A tryptophan set between two arginines in a surface loop is the most distinctive residue of this site on a bacterial diamine N-acetyltransferase. The binder is an antibody Fv with a heavy chain (HC) and a light chain (LC). Every structure and every effect reported here comes from computation, not from measurement.

Target: MLLRDEVLVRLAAEEDIPRLAELLALLFAQEADFRPDRKRQESGLRRILEEPKVGRIYCALSGTRIVGMASLLFTVSTAEGGAAGWLEDMIVDPRWRGRGIGERLLQEVIQGARAASCRRLTLLTDGANAAAIRFYSRAGFLPSAMIPLRLPL

Starting design: VH: EVQLVESGGGLVQPGGSLRLSCAASGFTNNFGYTHWVRQAPGKGLEWVASILPVVDKTYYADSVKGRFTISADTSKNTAYLQMNSLRAEDTAVYYCARDDTGPFDDGGGQELYWGQGTLVTVSS VL: DIQMTQSPSSLSASVGDRVTITCRASQDIFSYLAWYQQKPGKAPKLLIYSANTLQSGVPSRFSGSRSGTDFTLTISSLQPEDFATYYCQQDYSDDDLWTFGQGTKVEIK

This is the structural model for those sequences.
Amino acid sequence: MLLRDEVLVRLAAEEDIPRLAELLALLFAQEADFRPDRKRQESGLRRILEEPKVGRIYCALSGTRIVGMASLLFTVSTAEGGAAGWLEDMIVDPRWRGRGIGERLLQEVIQGARAASCRRLTLLTDGANAAAIRFYSRAGFLPSAMIPLRLPL
Amino acid sequence: EVQLVESGGGLVQPGGSLRLSCAASGFTNNFGYTHWVRQAPGKGLEWVASILPVVDKTYYADSVKGRFTISADTSKNTAYLQMNSLRAEDTAVYYCARDDTGPFDDGGGQELYWGQGTLVTVSS
Amino acid sequence: DIQMTQSPSSLSASVGDRVTITCRASQDIFSYLAWYQQKPGKAPKLLIYSANTLQSGVPSRFSGSRSGTDFTLTISSLQPEDFATYYCQQDYSDDDLWTFGQGTKVEIK
Repeated sequence: MLLRDEVLVRLAAEEDIPRLAELLALLFAQEADFRPDRKRQESGLRRILEEPKVGRIYCALSGTRIVGMASLLFTVSTAEGGAAGWLEDMIVDPRWRGRGIGERLLQEVIQGARAASCRRLTLLTDGANAAAIRFYSRAGFLPSAMIPLRLPL
Repeated sequence: EVQLVESGGGLVQPGGSLRLSCAASGFTNNFGYTHWVRQAPGKGLEWVASILPVVDKTYYADSVKGRFTISADTSKNTAYLQMNSLRAEDTAVYYCARDDTGPFDDGGGQELYWGQGTLVTVSS
Repeated sequence: DIQMTQSPSSLSASVGDRVTITCRASQDIFSYLAWYQQKPGKAPKLLIYSANTLQSGVPSRFSGSRSGTDFTLTISSLQPEDFATYYCQQDYSDDDLWTFGQGTKVEIK
């Protein structure tokens, strides 16, 4: 028996922000030299929640407790003539990994992107992270030839 | 090969202190939980403490709160259990356990590993 | 706090017998229940997690089931290497993270 029937996925609300900030801290702590900033993370989450055109935050719950999250952010693609989605902030609390929660979250984000008429869904992941690449490839994600370039401002 | 090796057990007088170490090797990540579980002679398993090192979140059984402190040094792949104000009922074999579940929840199985244990004897 | 009540505390059985061990949680823990086997002088060995999922390398004669807050470990045909003590463990609580049952010793008849 899989955990899928025992896991609820719903959109985040403002009262969820403190717990979502904890999950973001776990996600960012895996990156070299990054330091969590609770205030900054909560501000970013609140901006997404306050404006539906910016995006959506999905929560996975086991019982009443949030055990995972993913963000769907929107942009406009002139090439597609419509909405495009970005998958950000995908994390499952380590205590609840190995139970299919990440797969359930990903499927809800994909369905949410379709319902929002997104023409594509894009994510960035570390090229050396073979496990993440396998995970996303099973869901139909394909590699892109494009390389992100970043200018600090 | 994944290994956990406990050390630091021994004989100590009541009221004394000991520090246990749980040295890990072969693990694929540093952000899973590490647990201490003890077993008194002839008795069952008792959870003692846990830590999630990436955010330094700690948890303690009521029986050890205020006396024991769990910590981790991720640069040494080692967790510690500082035991103060030891009592005779703290006499047990102490095991560490640590998960190495994959970096994403892809529906794979649990990756929980156990050490062989270290004996702590609290006696006059 | 979540208490795990395991029964029986011991049982005697012969090779080939079907053995059933039960564990009851004091509140709903959903499927966050594990079963462990422990032999004298050794660390516990995980057999089943998420109530009914066999750990890799565990023989198929072991199975787990859930009915509400009642959990069962079954050994369909007991083998000589199965004489051990078995523990259930909840993995649901936020406060005391893990709670073990008191154990069931399976002895040769």

Binder residues carry HC or LC and are numbered sequentially along each chain, not by an antibody convention. Residues without a prefix belong to the target. Each step mutates the best design so far, called the incumbent, and is compared with it.

Problem 1. The starting design has no reliable placement on the target, so LC L97, in CDR3, has no known partners. How would you describe the predicted impact of LC L97P on binding?

Solution. Negligible, most likely. Proline restricts the loop's backbone, but the placement remains uncertain, so this says little about what a docked antibody would tolerate. The starting design stays the incumbent.

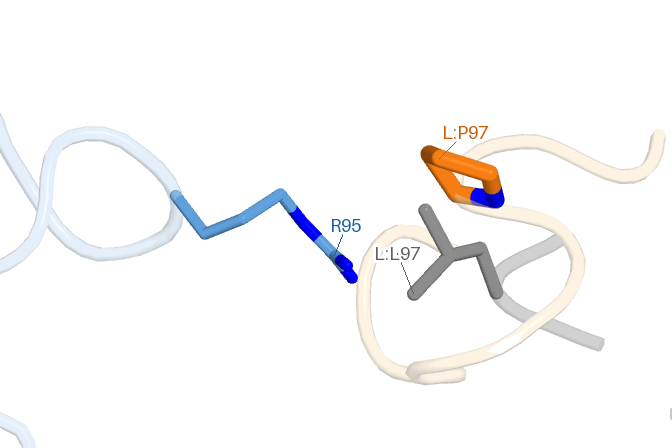
LC L97P near R95, with the old side chain in gray, the new one in orange and target residues in blue. These views use one predicted model apiece and draw its polar contacts as dashes; the description keeps to bonds found in a majority of the models.

Problem 2. HC P103 and LC D91 sit in the two CDR3 loops, without dependable contacts. Would HC P103Q with LC D91W be expected to raise or lower binding relative to the incumbent?

Solution. Lower it, most likely. One mutation frees a backbone and the other trades a charge for a bulky ring. With the pose still unresolved, neither can be singled out, and both are dropped.

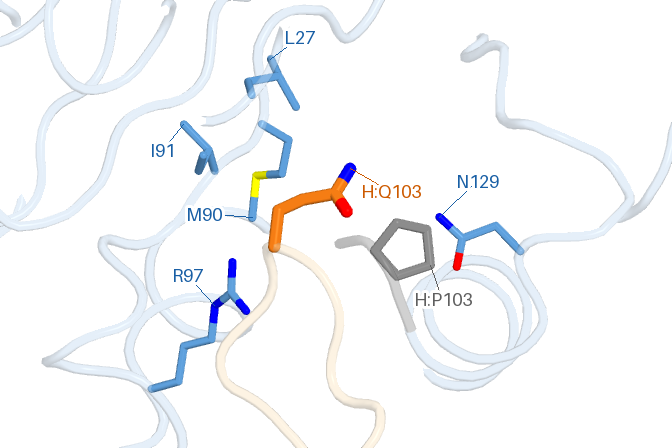
HC P103Q near M90, I91 and R97, with the old binder laid onto the new pose.

Problem 3. HC L52 in CDR2 and LC Y92 in CDR3 also lack established partners. Claim: the variant with HC L52N and LC Y92P is predicted to bind about as well as the incumbent. True or false?

Solution. False; it is predicted to bind worse and is discarded. The pair gives up hydrophobic and aromatic surface, but no credible interface shows which loss matters.

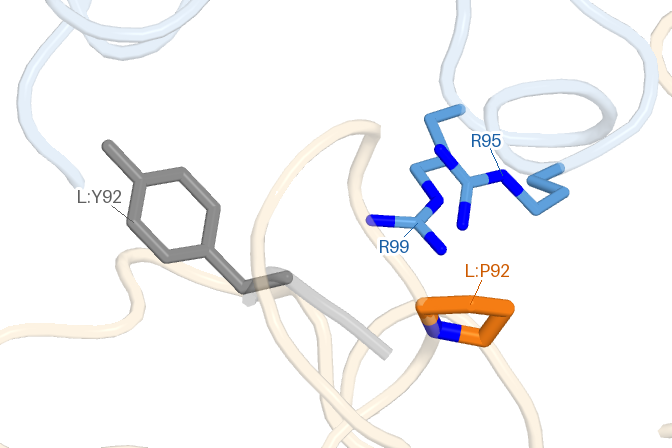
LC Y92P near R95 and R99, with the old binder laid onto the new pose.

Problem 4. HC Y33, in CDR1, has no contacts that can be trusted. What does HC Y33E do to predicted affinity?

Solution. Lowers it. An acid might seem suited to an arginine-rich site, yet no settled pose emerges. The ring may offer something that charge cannot replace, and tyrosine stays.

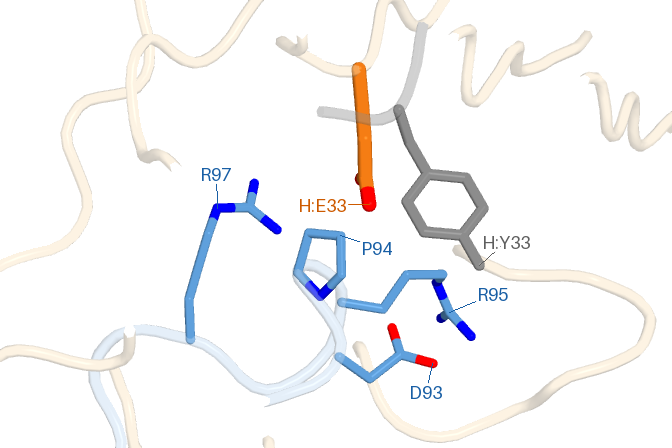
HC Y33E near D93, P94, R95 and R97.

Problem 5. LC S50 is a small polar residue in CDR2 with no assigned partner. Is LC S50Y tolerated without loss of predicted affinity?

Solution. No, the model expects a loss. Tyrosine may be too bulky here, though the uncertain placement cannot confirm that. Serine is kept.

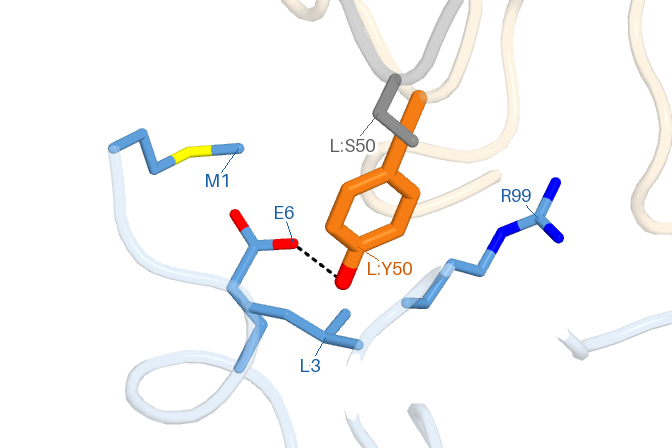
LC S50Y near M1, L3, E6 and R99.

Problem 6. Neither LC Y32 in CDR1 nor LC D91 in CDR3 has a defined contact. What is the expected binding outcome of LC Y32R with LC D91N?

Solution. Probably diminished binding, again without a reliable pose. Together the mutations make the binder more positive, which may suit a basic site poorly. Neither is retained.

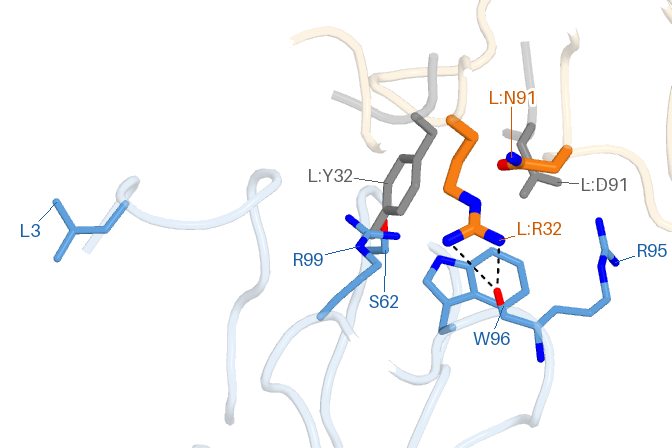
LC Y32R and LC D91N near L3, S62, R95, W96 and R99.

Problem 7. LC N52 in CDR2 and LC L97 in CDR3 have no firm position against the target. How would you describe the predicted impact of LC N52Y with LC L97K?

Solution. Negative, most likely. The pair adds bulk and positive charge, but no trustworthy contacts explain the result. The incumbent stands.

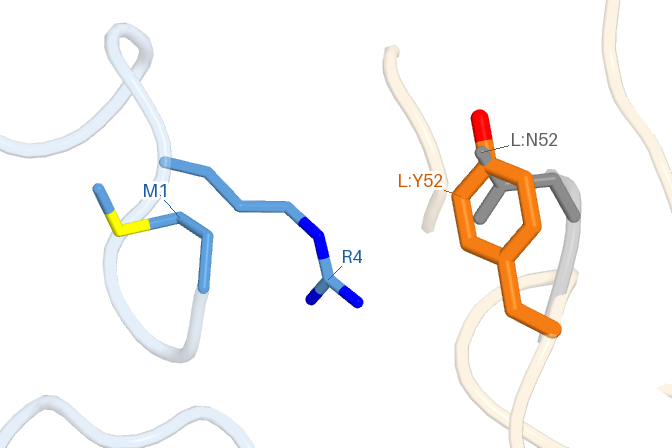
LC N52Y near M1 and R4.

Problem 8. LC F30, in CDR1, likewise has no established partner. Would LC F30L be expected to raise or lower binding relative to the incumbent?

Solution. Raise it, most likely, and by a large margin. The antibody now has a credible pose, with LC L30 resting against the helical residue E6. That contact hardly explains so large a gain; perhaps the smaller leucine lets the surrounding loops settle onto the target. This variant becomes the incumbent.

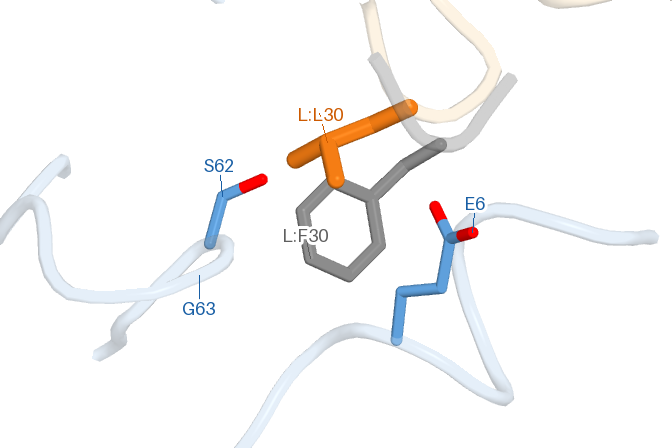
LC F30L near E6, S62 and G63.

Problem 9. In the incumbent, LC D91 forms salt bridges with the loop residues R95 and R99, plus a backbone hydrogen bond with R95. Claim: the LC D91E variant is predicted to bind about equally well. True or false?

Solution. False; the prediction is weaker binding. Glutamate keeps the R99 bridge but loses its links to R95, which pairs with LC D94 instead. The charge is unchanged, so the shorter reach of aspartate probably fits better between these arginines. Aspartate stays.

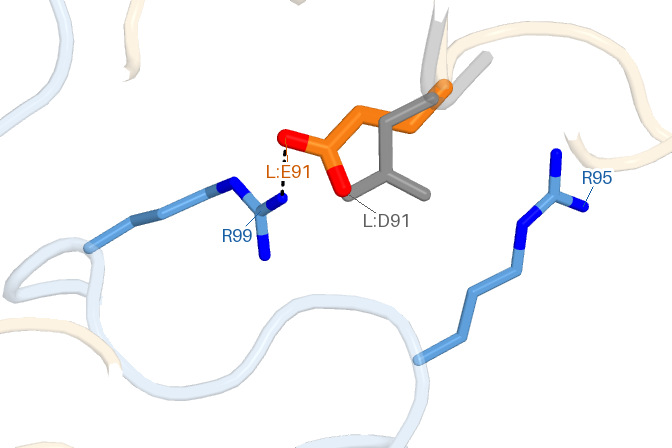
LC D91E near R95 and R99.

Problem 10. LC Y32 lies against L3, S62, W96 and R99 and hydrogen bonds to S62. What does LC Y32N do to predicted affinity?

Solution. Lowers it sharply, and the mutation is rejected. Asparagine offers only a hydrogen bond to R99. LC D91 and LC L97 lose bonds to R95, which LC D94 picks up, and HC D105 loses touch with I101. The broad ring probably both fills this patch and steadies the neighboring loops.

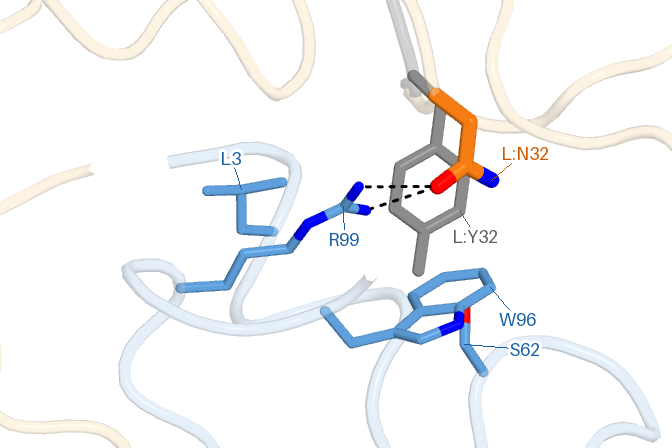
LC Y32N near L3, S62, W96 and R99.

Problem 11. HC G109 in CDR3 grazes G98, while LC D94 in CDR3 forms a salt bridge with R65 on a strand. Is HC G109S with LC D94E tolerated without loss of predicted affinity?

Solution. No, predicted affinity falls. Serine still only grazes G98, and glutamate keeps the bridge while leaning on R65 and W96. Other light chain contacts appear, but HC D105 leaves R97 and HC D106 leaves F135. The heavy chain's loosened grip may outweigh the gains, though either mutation could be responsible. Both are dropped.

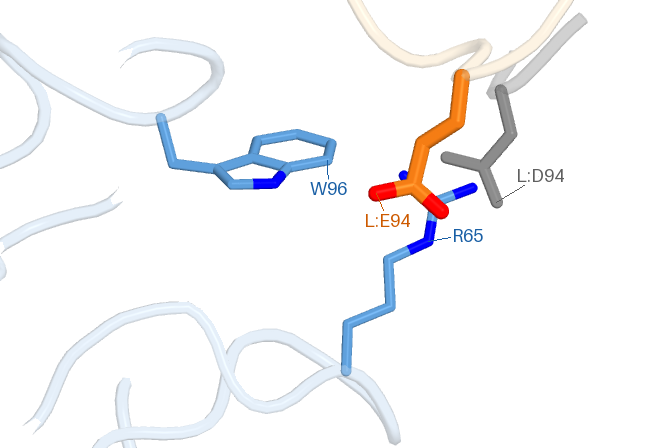
LC D94E near R65 and W96.

Problem 12. HC Y33 now rests on P94 and R95. What is the expected binding outcome of HC Y33F?

Solution. Probably diminished binding. Phenylalanine keeps those contacts, and HC F104 and LC Y92 gain packing, but HC D105 loses its snug fit against R97, G98 and I101. The hydroxyl may help position HC CDR3 indirectly. Since glutamate also fared worse, this position seems to need the whole tyrosine, which stays.

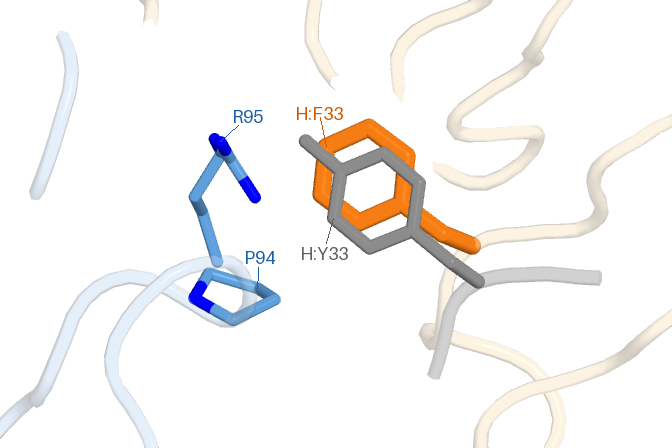
HC Y33F near P94 and R95.

Problem 13. LC Y92 makes a backbone hydrogen bond with R65. How would you describe the predicted impact of LC Y92G?

Solution. Strongly negative, most likely. The bond disappears and glycine merely brushes R95 and W96, although LC D91 gains a backbone bond with R99. Removing the side chain plausibly leaves the loop too flexible to hold its shape against R65. The incumbent is unchanged.

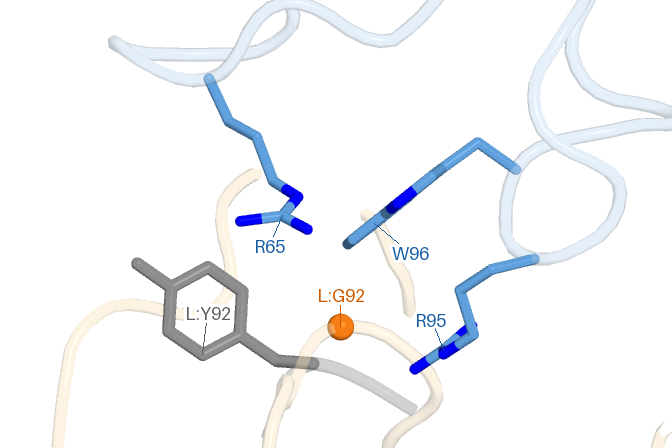
LC Y92G near R65, R95 and W96.

Problem 14. HC G102, in CDR3, makes only slight contact with R97. Would HC G102D be expected to raise or lower binding relative to the incumbent?

Solution. Raise it, most likely. Aspartate just reaches R97 and R134 without forming a salt bridge, and HC D105 loses a hydrogen bond to the backbone of the target's own G102. These contacts do not explain the gain, though attraction to nearby arginines or a stiffer loop might. The mutation is carried forward.

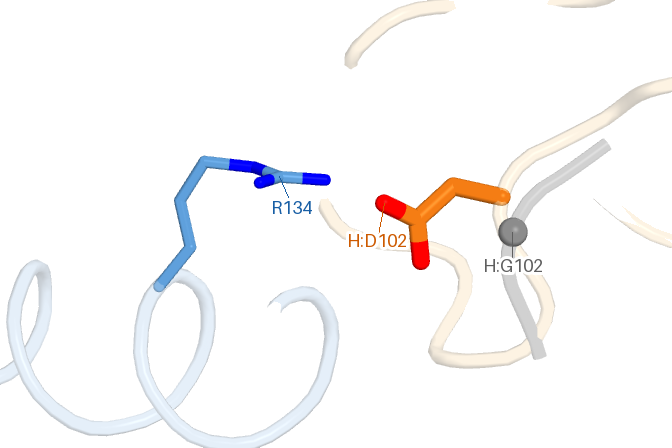
HC G102D near R134.

Problem 15. HC V54 in CDR2 sits against the helical residues A29 and Q30, and HC Q110 in CDR3 against G98. Claim: the variant with HC V54I and HC Q110R is predicted to bind about as well as the incumbent. True or false?

Solution. False; it is predicted to bind better. Isoleucine retains only A29, arginine scarcely reaches G98, and LC Y32 loses L3. The contacts give no reason for the improvement, and neither mutation is tested alone. Both join the incumbent.

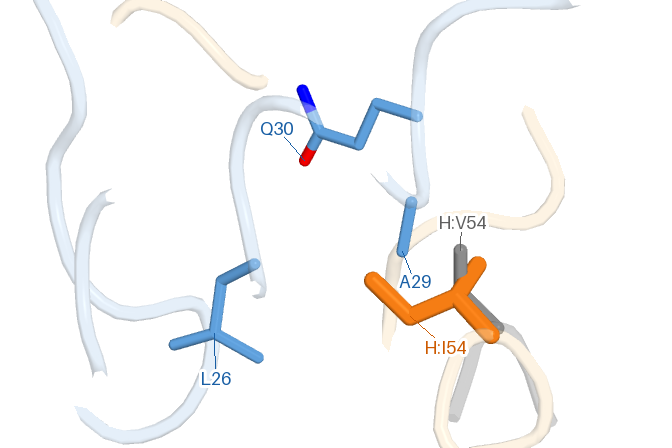
HC V54I near L26, A29 and Q30.

Problem 16. HC D105, in CDR3, nestles among V92, R97, G98, G100 and I101. It hydrogen bonds to the backbone from G98 through I101, while its own backbone bonds with those of G102 and E103. What does HC D105Q do to predicted affinity?

Solution. Lowers it. Glutamine keeps only a glancing contact with G98. HC P103 moves against R97 and LC L30 against S62, but HC D106 leaves F135 and HC R110 comes close to the like-charged R99. Backbone amides where a loop enters a helix make a natural nest for an anion, which a longer, neutral side chain probably cannot fill. Aspartate is retained.

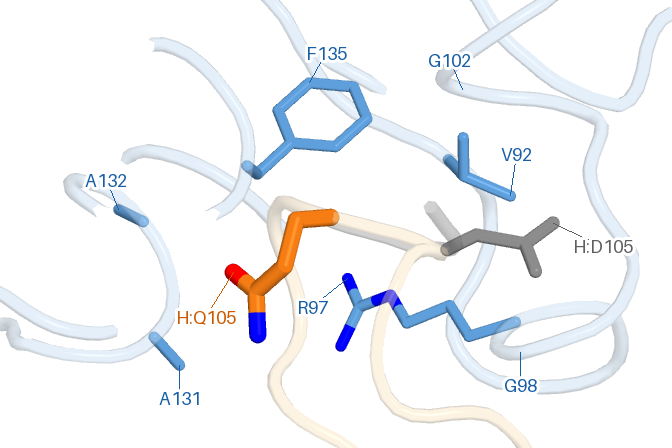
HC D105Q near V92, R97, G98, G102, A131, A132 and F135.

The best design overall comes from step 15 and carries LC F30L, HC G102D, HC V54I and HC Q110R. It has a confidently modelled interface and is predicted to bind far better than the start.

Final design: VH: EVQLVESGGGLVQPGGSLRLSCAASGFTNNFGYTHWVRQAPGKGLEWVASILPIVDKTYYADSVKGRFTISADTSKNTAYLQMNSLRAEDTAVYYCARDDTDPFDDGGGRELYWGQGTLVTVSS VL: DIQMTQSPSSLSASVGDRVTITCRASQDILSYLAWYQQKPGKAPKLLIYSANTLQSGVPSRFSGSRSGTDFTLTISSLQPEDFATYYCQQDYSDDDLWTFGQGTKVEIK

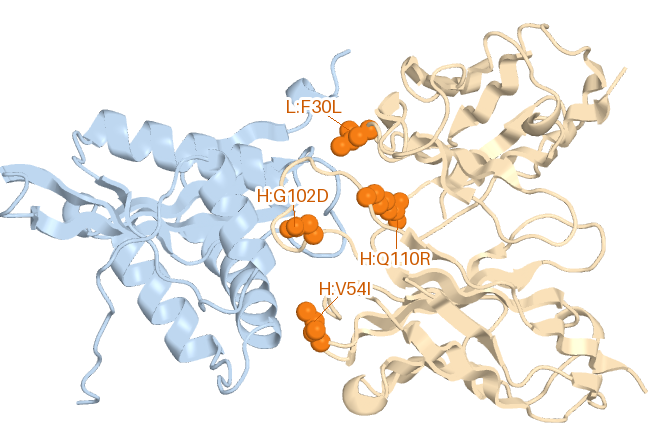
The whole final complex, with the target in pale blue, the binder in pale orange and side chains that differ from the start as orange spheres.

The predictions favor a binder that surrounds the loop from P94 to G100 with short acids and aromatic rings. Aspartate at HC 105 occupies the backbone nest, and aspartate at LC 91 pairs with R95. Tyrosine is preferred at LC 32 against S62, W96 and R99, at HC 33 against P94 and R95, and at LC 92 beside R65. Leucine is favored over phenylalanine at LC 30, and aspartate over glycine at HC 102, apparently for indirect reasons.

Further modelled contacts, not probed singly in this pose, complete the interface. HC F104 lies against A131, A132, F135 and Y136, and hydrophobic residues in HC CDR2 cover L26, A29 and P94. Salt bridges join HC D106 to R138, LC D94 to R65, and the framework residue LC R66 to E6.

The predictions argue against lengthening the aspartate at LC 91, putting glutamine at HC 105, or trimming the three tyrosines, even by just the hydroxyl at HC 33. They also disfavor changes that gain contacts elsewhere while easing HC D105 out of its nest.